Nanobody design against a methylated-DNA--protein-cysteine methyltransferase

The target was a methylated-DNA--protein-cysteine methyltransferase from Pseudomonadota, or possibly one domain of it.

Target sequence: MNAGPDPQADPGAALTALLGQPPQGPAALAAAWFDTPLGAMIAVADSDRLHLLEFVEREALPAELRRLAKGAGGRIGPGRTAVTDRAEAQITAYFASGLTAFDLPLALHGTDFQQQVWRELQRLPAGATISYAELARRIGRPSAIRAVARANGANQIAVVIPCHRVIGSDGGLTGYGGGLWRKRALLDHETRHFPA

Starting nanobody (VHH): QVQLVESGGALVQPGGSLRLSCAASGFTVSSAYMRWYRQAPGKEREWVAGILGDDDFTSYEDSVEGRFTISRDDARNTVYLQMNSLKPEDTAVYYCAALVVVSPYEIKTYWGQGTQVTVSS

Folding the sequences together gives this model.
């Protein structure tokens, strides 16, 4: 629901719905919601690192959160950390055209190959795009285009890890876990305000 | 000192139009996430519309989409809510809010005092 920009209104109920059970015990990770022009986002962080940042309407979000919670011993609770506050501030500045490079400490949850892809994505500046084939080439795996595309789509830190900047060789958007309309909106925003 | 001052609330008949203003000081409206909320008697405050960045990033609550338009005048540092085709269920106190990025690490939320809109025959 995009109607409520107050992420503290009932974060416990929202988190219970996503996890399938009430948050329990002292939280290892805190989940905070904030609104953007492209829909609400959820940030999940500890005191040191951002573990997840997603548009709430992402279909895979409940599965992603449940997987993260298992790694955290089932201890994701509602709350804010300095890192969730920082993520909200930088995402808001990005949409206000005041931020072209994110400065957030990330915890990357994935295989070595996935993390290699995600680290290479972080080198793409706003206003630039590359193809899936070029991304595969940059990580030294030019024949692994399908695997690179799957890793690109498995990104759990939306916008900050710019998987939306990878497009087809013909310029087609192909796919985006938050919906093609969001990918188009992000790219249009960057073209308009952060030309390469 | 950040301040938001709403104005323009009035009594109007159903089907009428009204334009609310939110004059801001202490920050630049173009650099903040500006929002309108409303609170009807006996109900919780609910989000109505928001604007962030250039005009391409506007959003609306479902029941007002197509009837209300949020806009911004950067020269006057003011945000507007144009309300058309007003219905009795639009009766509420309307609040302006600003999410202001005060550092790379912090957003602060500021609220206006509210302006009363009454839609009644």
């Amino acid at each position: 629901m995009n109607a409520g920009p107050d992420p503290q209104a009932d974060p416990g109920a929202a988190l219970t719905a996503l996890l399938g059970q009430p948050p329990q015990g002292p939280a290892a990770l805190a989940a905070a919601w904030f609104d953007t022009p492209l829909g609400a986002m959820i940030a999940v962080a500890d005191s040191d690192r951002l573990h997840l940042l997603e548009f709430v309407e992402r279909e895979a979000l409940p599965a992603e959160l449940r997987r993260l919670a298992k790694g955290a011993g089932g201890r994701i609770g509602p709350g804010r950390t300095a890192v969730t506050d920082r993520a909200e501030a930088q995402i808001t500045a990005y949409f206000a055209s005041g931020l072209t490079a994110f400065d957030l400490p990330l915890a990357l949850h994935g295989t070595d190959f996935q993390q290699q892809v995600w680290r290479e994505l972080q080198r793409l500046p706003a206003g630039a795009t590359i193809s899936y084939a070029e991304l595969a080439r940059r990580i030294g795996r030019p024949s692994a285009i399908r695997a690179v595309a799957r890793a690109n789509g498995a990104n759990q830190i939306a916008v900050v890890i710019p998987c939306h900047r990878v497009i087809g060789s013909d310029g087609g958007l192909t796919g985006y876990g938050g919906g093609l309309w969001r990918k188009r909106a992000l790219l249009d925003h960057e073209t308009r305000h952060f030309p390469a | 000192q950040v301040q938001l001052v709403e104005s323009g609330g009035a009594l109007v008949q159903p089907g009428g139009s009204l334009r609310l203003s939110c004059a801001a000081s202490g920050f630049t409206v173009s650099s903040a996430y500006m929002r309108w909320y409303r609170q009807a008697p006996g109900k919780e405050r609910e989000w109505v519309a928001g604007i962030l960045g250039d005009d391409d990033f506007t959003s609306y609550e479902d029941s007002v989409e197509g009837r209300f338009t949020i806009s911004r005048d950067d020269a006057r540092n003011t945000v507007y809510l144009q309300m058309n085709s007003l219905k009795p269920e639009d009766t509420a106190v309307y609040y302006c809010a600003a999410l202001v990025v005060v550092s790379p690490y912090e957003i602060k939320t500021y609220w206006g005092q509210g302006t009363q809109v009454t839609v009644s025959s």

The starting design could not be placed reliably on the target, and it served as the first baseline. All structures and outcomes here were computed, not measured. Residues are numbered sequentially along each chain rather than by an antibody scheme, and they belong to the binder unless marked as the target's.

1. T109Y, in CDR3, was predicted to bind more tightly and became the baseline. The nanobody now had a defined position, with the tyrosine lying against target P5 and hydrogen bonding to target E88. A ring suits a proline surface, and tyrosine probably carried its hydroxyl to a carboxylate that threonine could not reach.

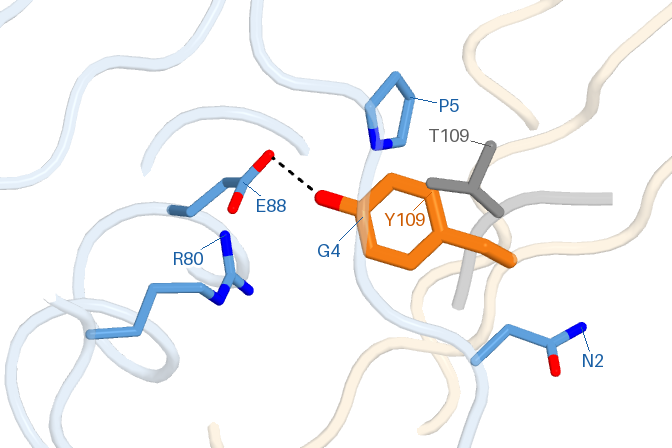
T109Y is shown with the old side chain in gray, the new one in orange, and target residues including G4, P5 and E88 in blue. In every panel, a dashed line is a polar contact in that particular model; the text goes by what most predictions agree on, which may be fewer bonds.

2. With Y105K, computed binding went down. This CDR3 tyrosine had rested on target R86 and hydrogen bonded to target D103, whereas the lysine design had no reliable placement. Trading a flat ring for a positive charge beside an arginine was a likely cause.

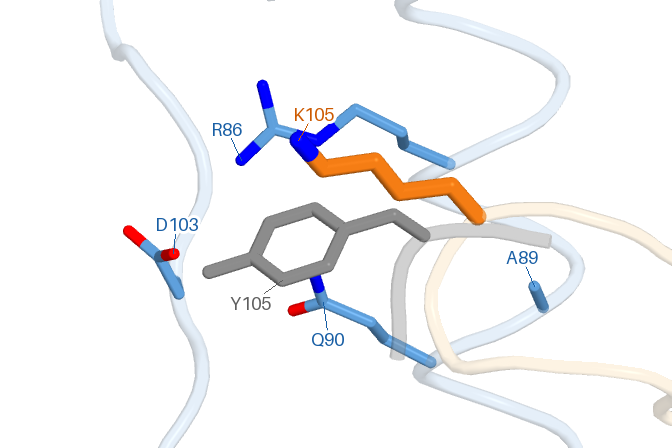
Y105K is shown beside target R86, A89, Q90 and D103.

3. S31F and Y109K together were expected to hurt. S31, in CDR1, had made no consistent contact, while Y109 had engaged target P5 and E88. The binding position became uncertain. Losing the tyrosine was a plausible reason, but the two edits were not separated.

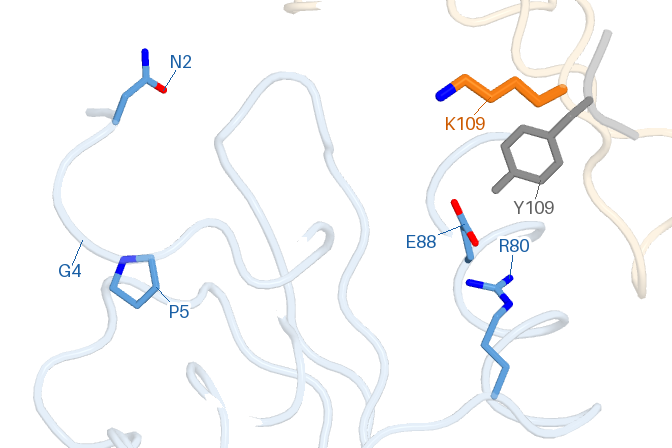
Y109K appears with target G4, P5 and E88.

4. P104H, in CDR3, was predicted to bind more weakly. The proline had touched target Q90 and target L99, with a backbone hydrogen bond to the former. The histidine design could not be positioned with confidence, leaving no contacts to explain why.

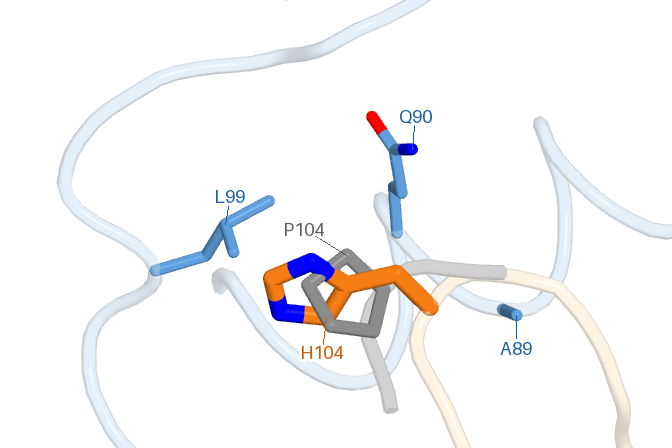
P104H is drawn near target A89, Q90 and L99.

5. Computed binding fell sharply with L52S and K108I, and the defined pose disappeared. L52, in CDR2, had covered a largely nonpolar patch formed by target P37, T92, F95 and A96, while K108, in CDR3, had no steady partner. A small polar serine would probably cover that patch poorly, though K108I may have contributed.

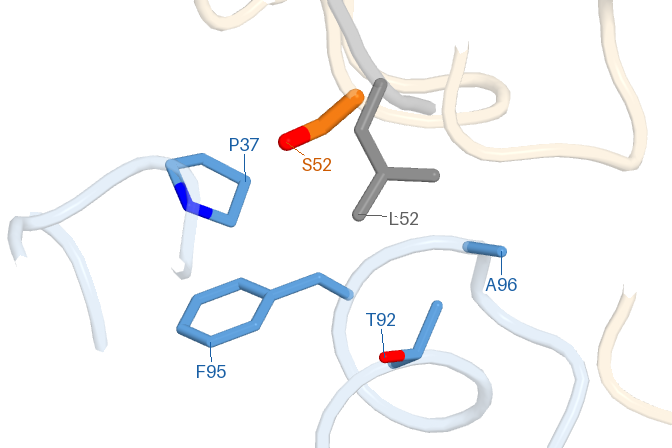
L52S is laid onto the earlier design's pose, beside target P37, T92, F95 and A96.

6. P104R was predicted to bind better and was carried forward. Arginine kept the backbone hydrogen bond and packing with target Q90 but left target L99, while Y109 gained packing on target E88. Proline was evidently not required here. The arginine formed no salt bridge, and its own contacts did not explain the gain.

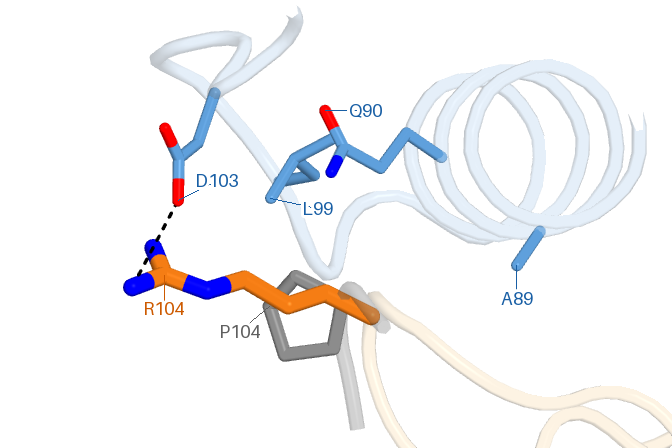
P104R is shown with target A89, Q90, L99 and D103.

7. L99K, in CDR3, raised computed binding and joined the baseline. Leucine had leaned on target E88 and T92. Lysine instead formed salt bridges with target D35 and E88 and a hydrogen bond to the target D35 backbone, while I107 picked up target T92. A flexible, positively charged side chain seemed a better match for the space between two acids.

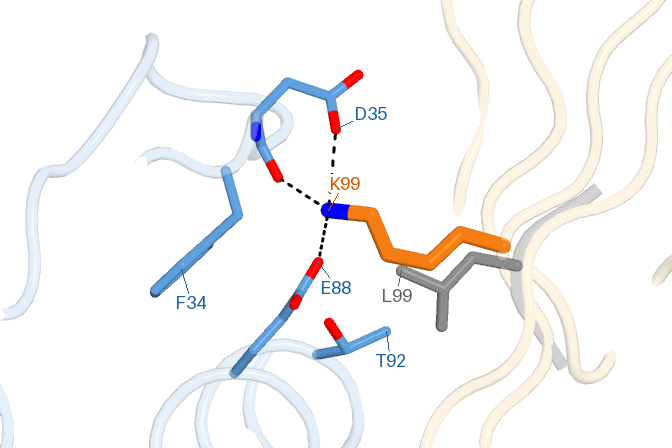
L99K appears among target F34, D35, E88 and T92.

8. R35E, in CDR1, was predicted to bind far more weakly. The arginine had formed a salt bridge with target D35, and with glutamate the nanobody had no dependable pose. Reversing the charge presumably turned attraction into repulsion.

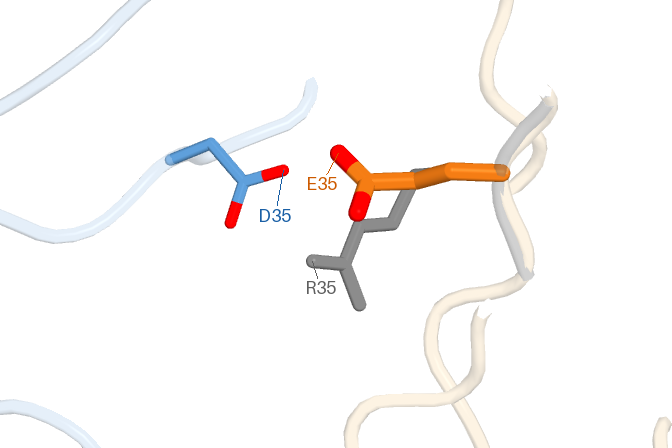
R35E is overlaid on the earlier design's pose, next to target D35.

9. G53Y with Y105F was expected to hurt badly. G53, in CDR2, had only grazed target F95 and A96, while Y105 had contacted target R86 and D103. The new design could not be placed reliably. Tyrosine may have been too bulky for the glycine's spot, but the loss of the Y105 hydroxyl came in the same design.

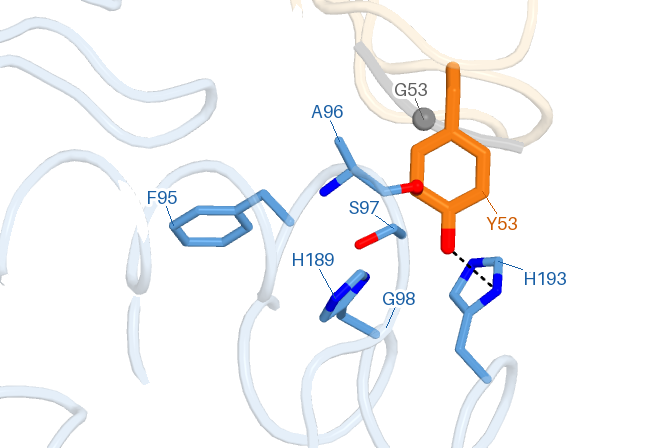
G53Y is drawn with target F95, A96, H189 and H193.

10. Computed binding went up with L52I, which was kept. Isoleucine touched the same target residues that leucine had in the baseline, P37, F95 and A96, and S59 gained packing on target P37. Branching closer to the backbone may have improved the fit, though the contacts showed little difference.

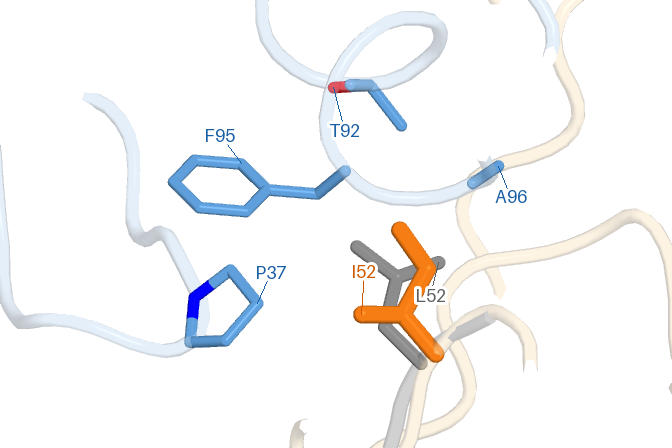
L52I is shown against target P37, T92, F95 and A96.

11. Y33L, in CDR1, was predicted to bind much worse. Tyrosine had lain along target D35, T36 and P37 and hydrogen bonded to the target T36 backbone, but leucine held no lasting contact. K99 gained target T92, yet Y37 and S59 lost their hydrogen bonds to target D35 and P37, and E44 left target A9. The broad ring probably helped seat its neighbors too.

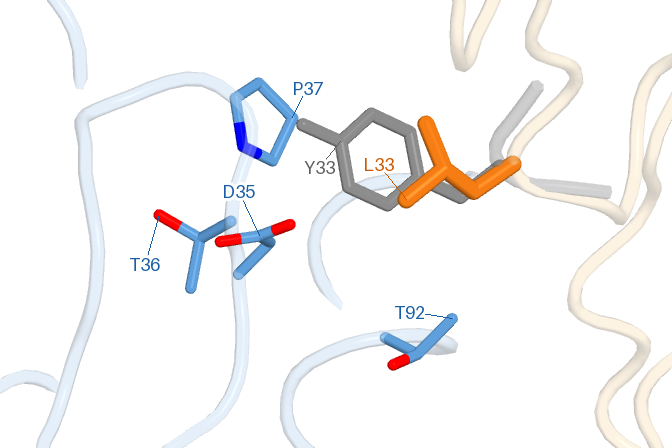
Y33L appears beside target D35, T36, P37 and T92.

12. I52Y sent computed binding far down. Tyrosine kept target P37 but gave up target F95 and A96. Y33 and Y37 lost their hydrogen bonds, and E44 left target A9. In exchange, Y33 touched target T92 and A96, and D55 hydrogen bonded to target H189. This rearrangement suggested a ring too large for the site.

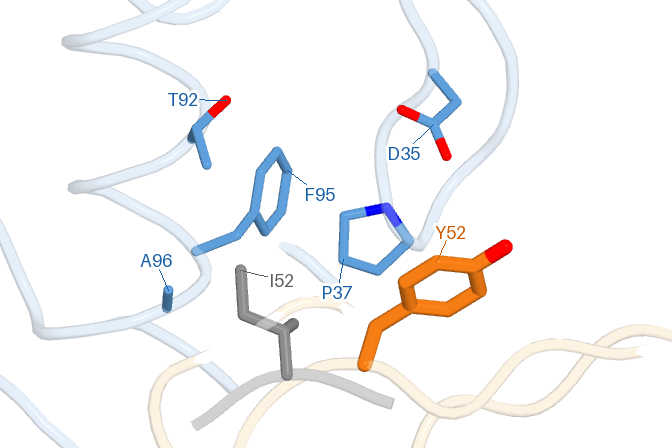
I52Y is drawn among target D35, P37, F95 and A96.

13. Y33F and I107V together were predicted to bind more tightly, and both entered the baseline. Phenylalanine still packed along target D35, T36 and P37 without the hydrogen bond, suggesting that the ring mattered more than the hydroxyl. In CDR3, valine kept target E88 and A89 but released target T92, which K99 picked up. R104 and Y109 lost packing on target Q90 and E88, and Y105 lost its hydrogen bond to target D103. These changes did not readily explain the gain, and neither edit could be credited alone.

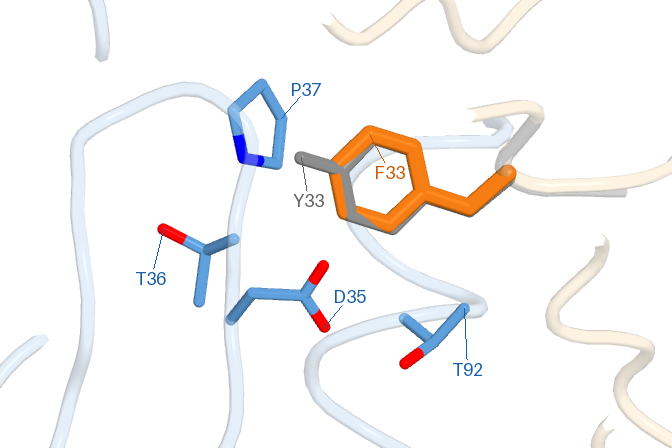
Y33F is shown alongside target D35, T36, P37 and T92.

14. Y105F alone left computed binding about the same, so the baseline kept tyrosine. Either ring rested on target R86, and Y37 gained contact with target P5. The hydroxyl looked dispensable here. That pointed toward G53Y as the problem in design 9, although Y105 had still made its hydrogen bond in that earlier baseline.

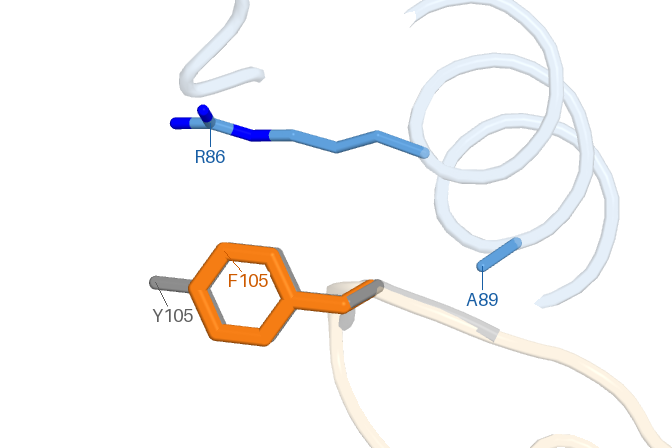
Y105F appears next to target R86 and A89.

15. F57L, in CDR2, was predicted to bind about as well and was not adopted. Leucine retained target P37 and F95 but no longer reached target L38 or H189. Meanwhile, Y37 touched target P5 and D55 hydrogen bonded to target H193, perhaps offsetting the smaller footprint.

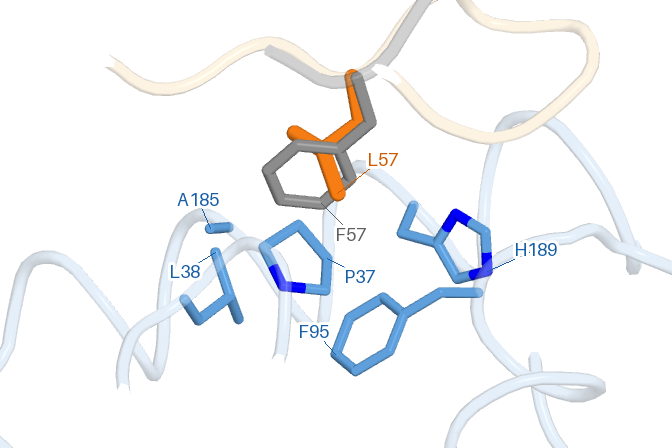
F57L is drawn with target P37, L38, F95 and H189.

16. I52V made little difference to predicted binding, and isoleucine stayed. Valine covered the same target P37, F95 and A96, while Y109 gained packing on target P5. A compact, branched nonpolar side chain appeared sufficient for this patch.

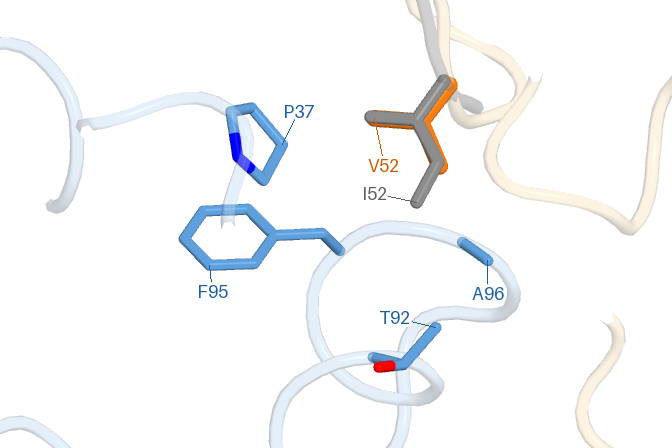
I52V is shown near target P37, T92, F95 and A96.

17. S59Y, in CDR2, was expected to hurt. Serine's hydrogen bond to the target P37 backbone gave way to tyrosine packing on that proline, and K99 lost its salt bridge with target D35. The added bulk apparently did not repay the lost polar contacts.

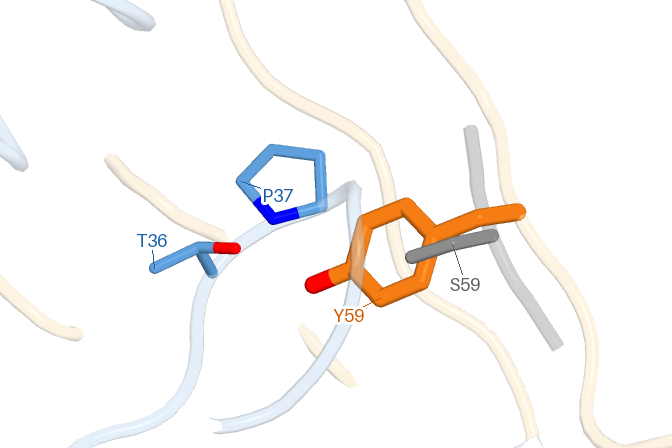
S59Y appears beside target T36 and P37.

18. K99L, a return to the starting residue, was predicted to bind worse. Leucine touched target E88 and T92 but could form neither the salt bridges nor the hydrogen bond to the target D35 backbone. New packing of W47 on target M1 and Y109 on target E88 did not compensate, supporting the charge pairing inferred in design 7.

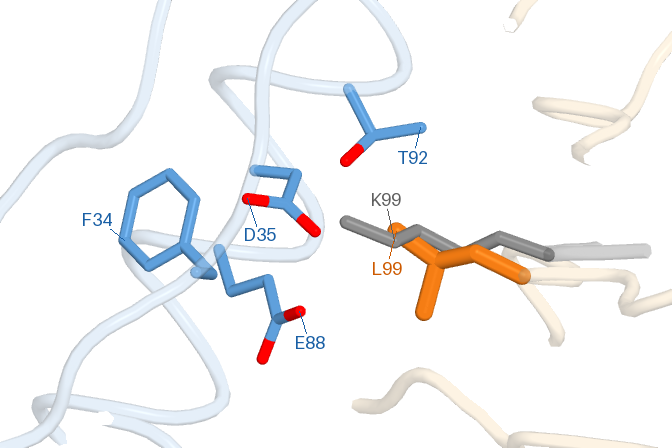
K99L is drawn among target F34, D35, E88 and T92.

Design 13 was the best overall, carrying Y33F, L52I, L99K, P104R, I107V and T109Y. It was predicted to bind far more tightly than the start, with a confidently modelled interface.

Final sequence: QVQLVESGGALVQPGGSLRLSCAASGFTVSSAFMRWYRQAPGKEREWVAGIIGDDDFTSYEDSVEGRFTISRDDARNTVYLQMNSLKPEDTAVYYCAAKVVVSRYEVKYYWGQGTQVTVSS

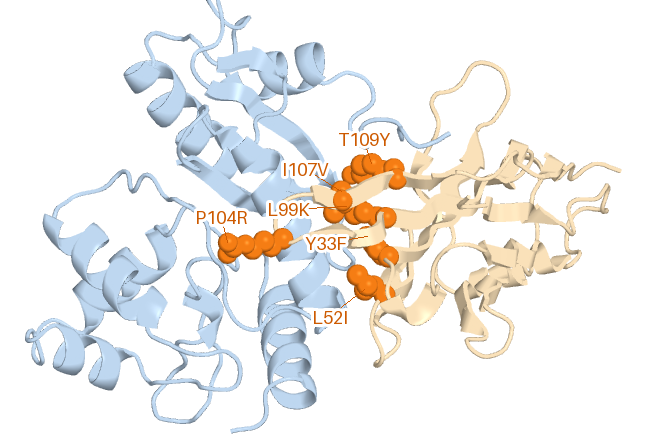
The whole final complex is shown with the target in pale blue, the binder in pale orange, and side chains that differ from the start as orange spheres.

Against this target, the predictions favored positive charge facing target D35 and E88, supplied by R35 and K99 and supported by hydrogen bonds from Y37 and Y109. Around target P37 and F95, they favored an aromatic ring at binder position 33, isoleucine or valine at 52, phenylalanine or leucine at 57, and a small hydrogen bonding serine at 59. In CDR3, they preferred a ring at 105 against target R86, and arginine over proline or histidine at 104.

The modelled interface also used V101 and V107 along the target helix from E88 to A93, D54 and D55 near target R192 and H193, and W111 on target G4 and P5, though none of these was tested alone.

The predictions argued against an acid at 35, leucine at 33 or 99, tyrosine at 52 or 59, and lysine at 105. Serine at 52, tyrosine at 53 and lysine at 109 were also suspect, but each appeared only alongside another edit.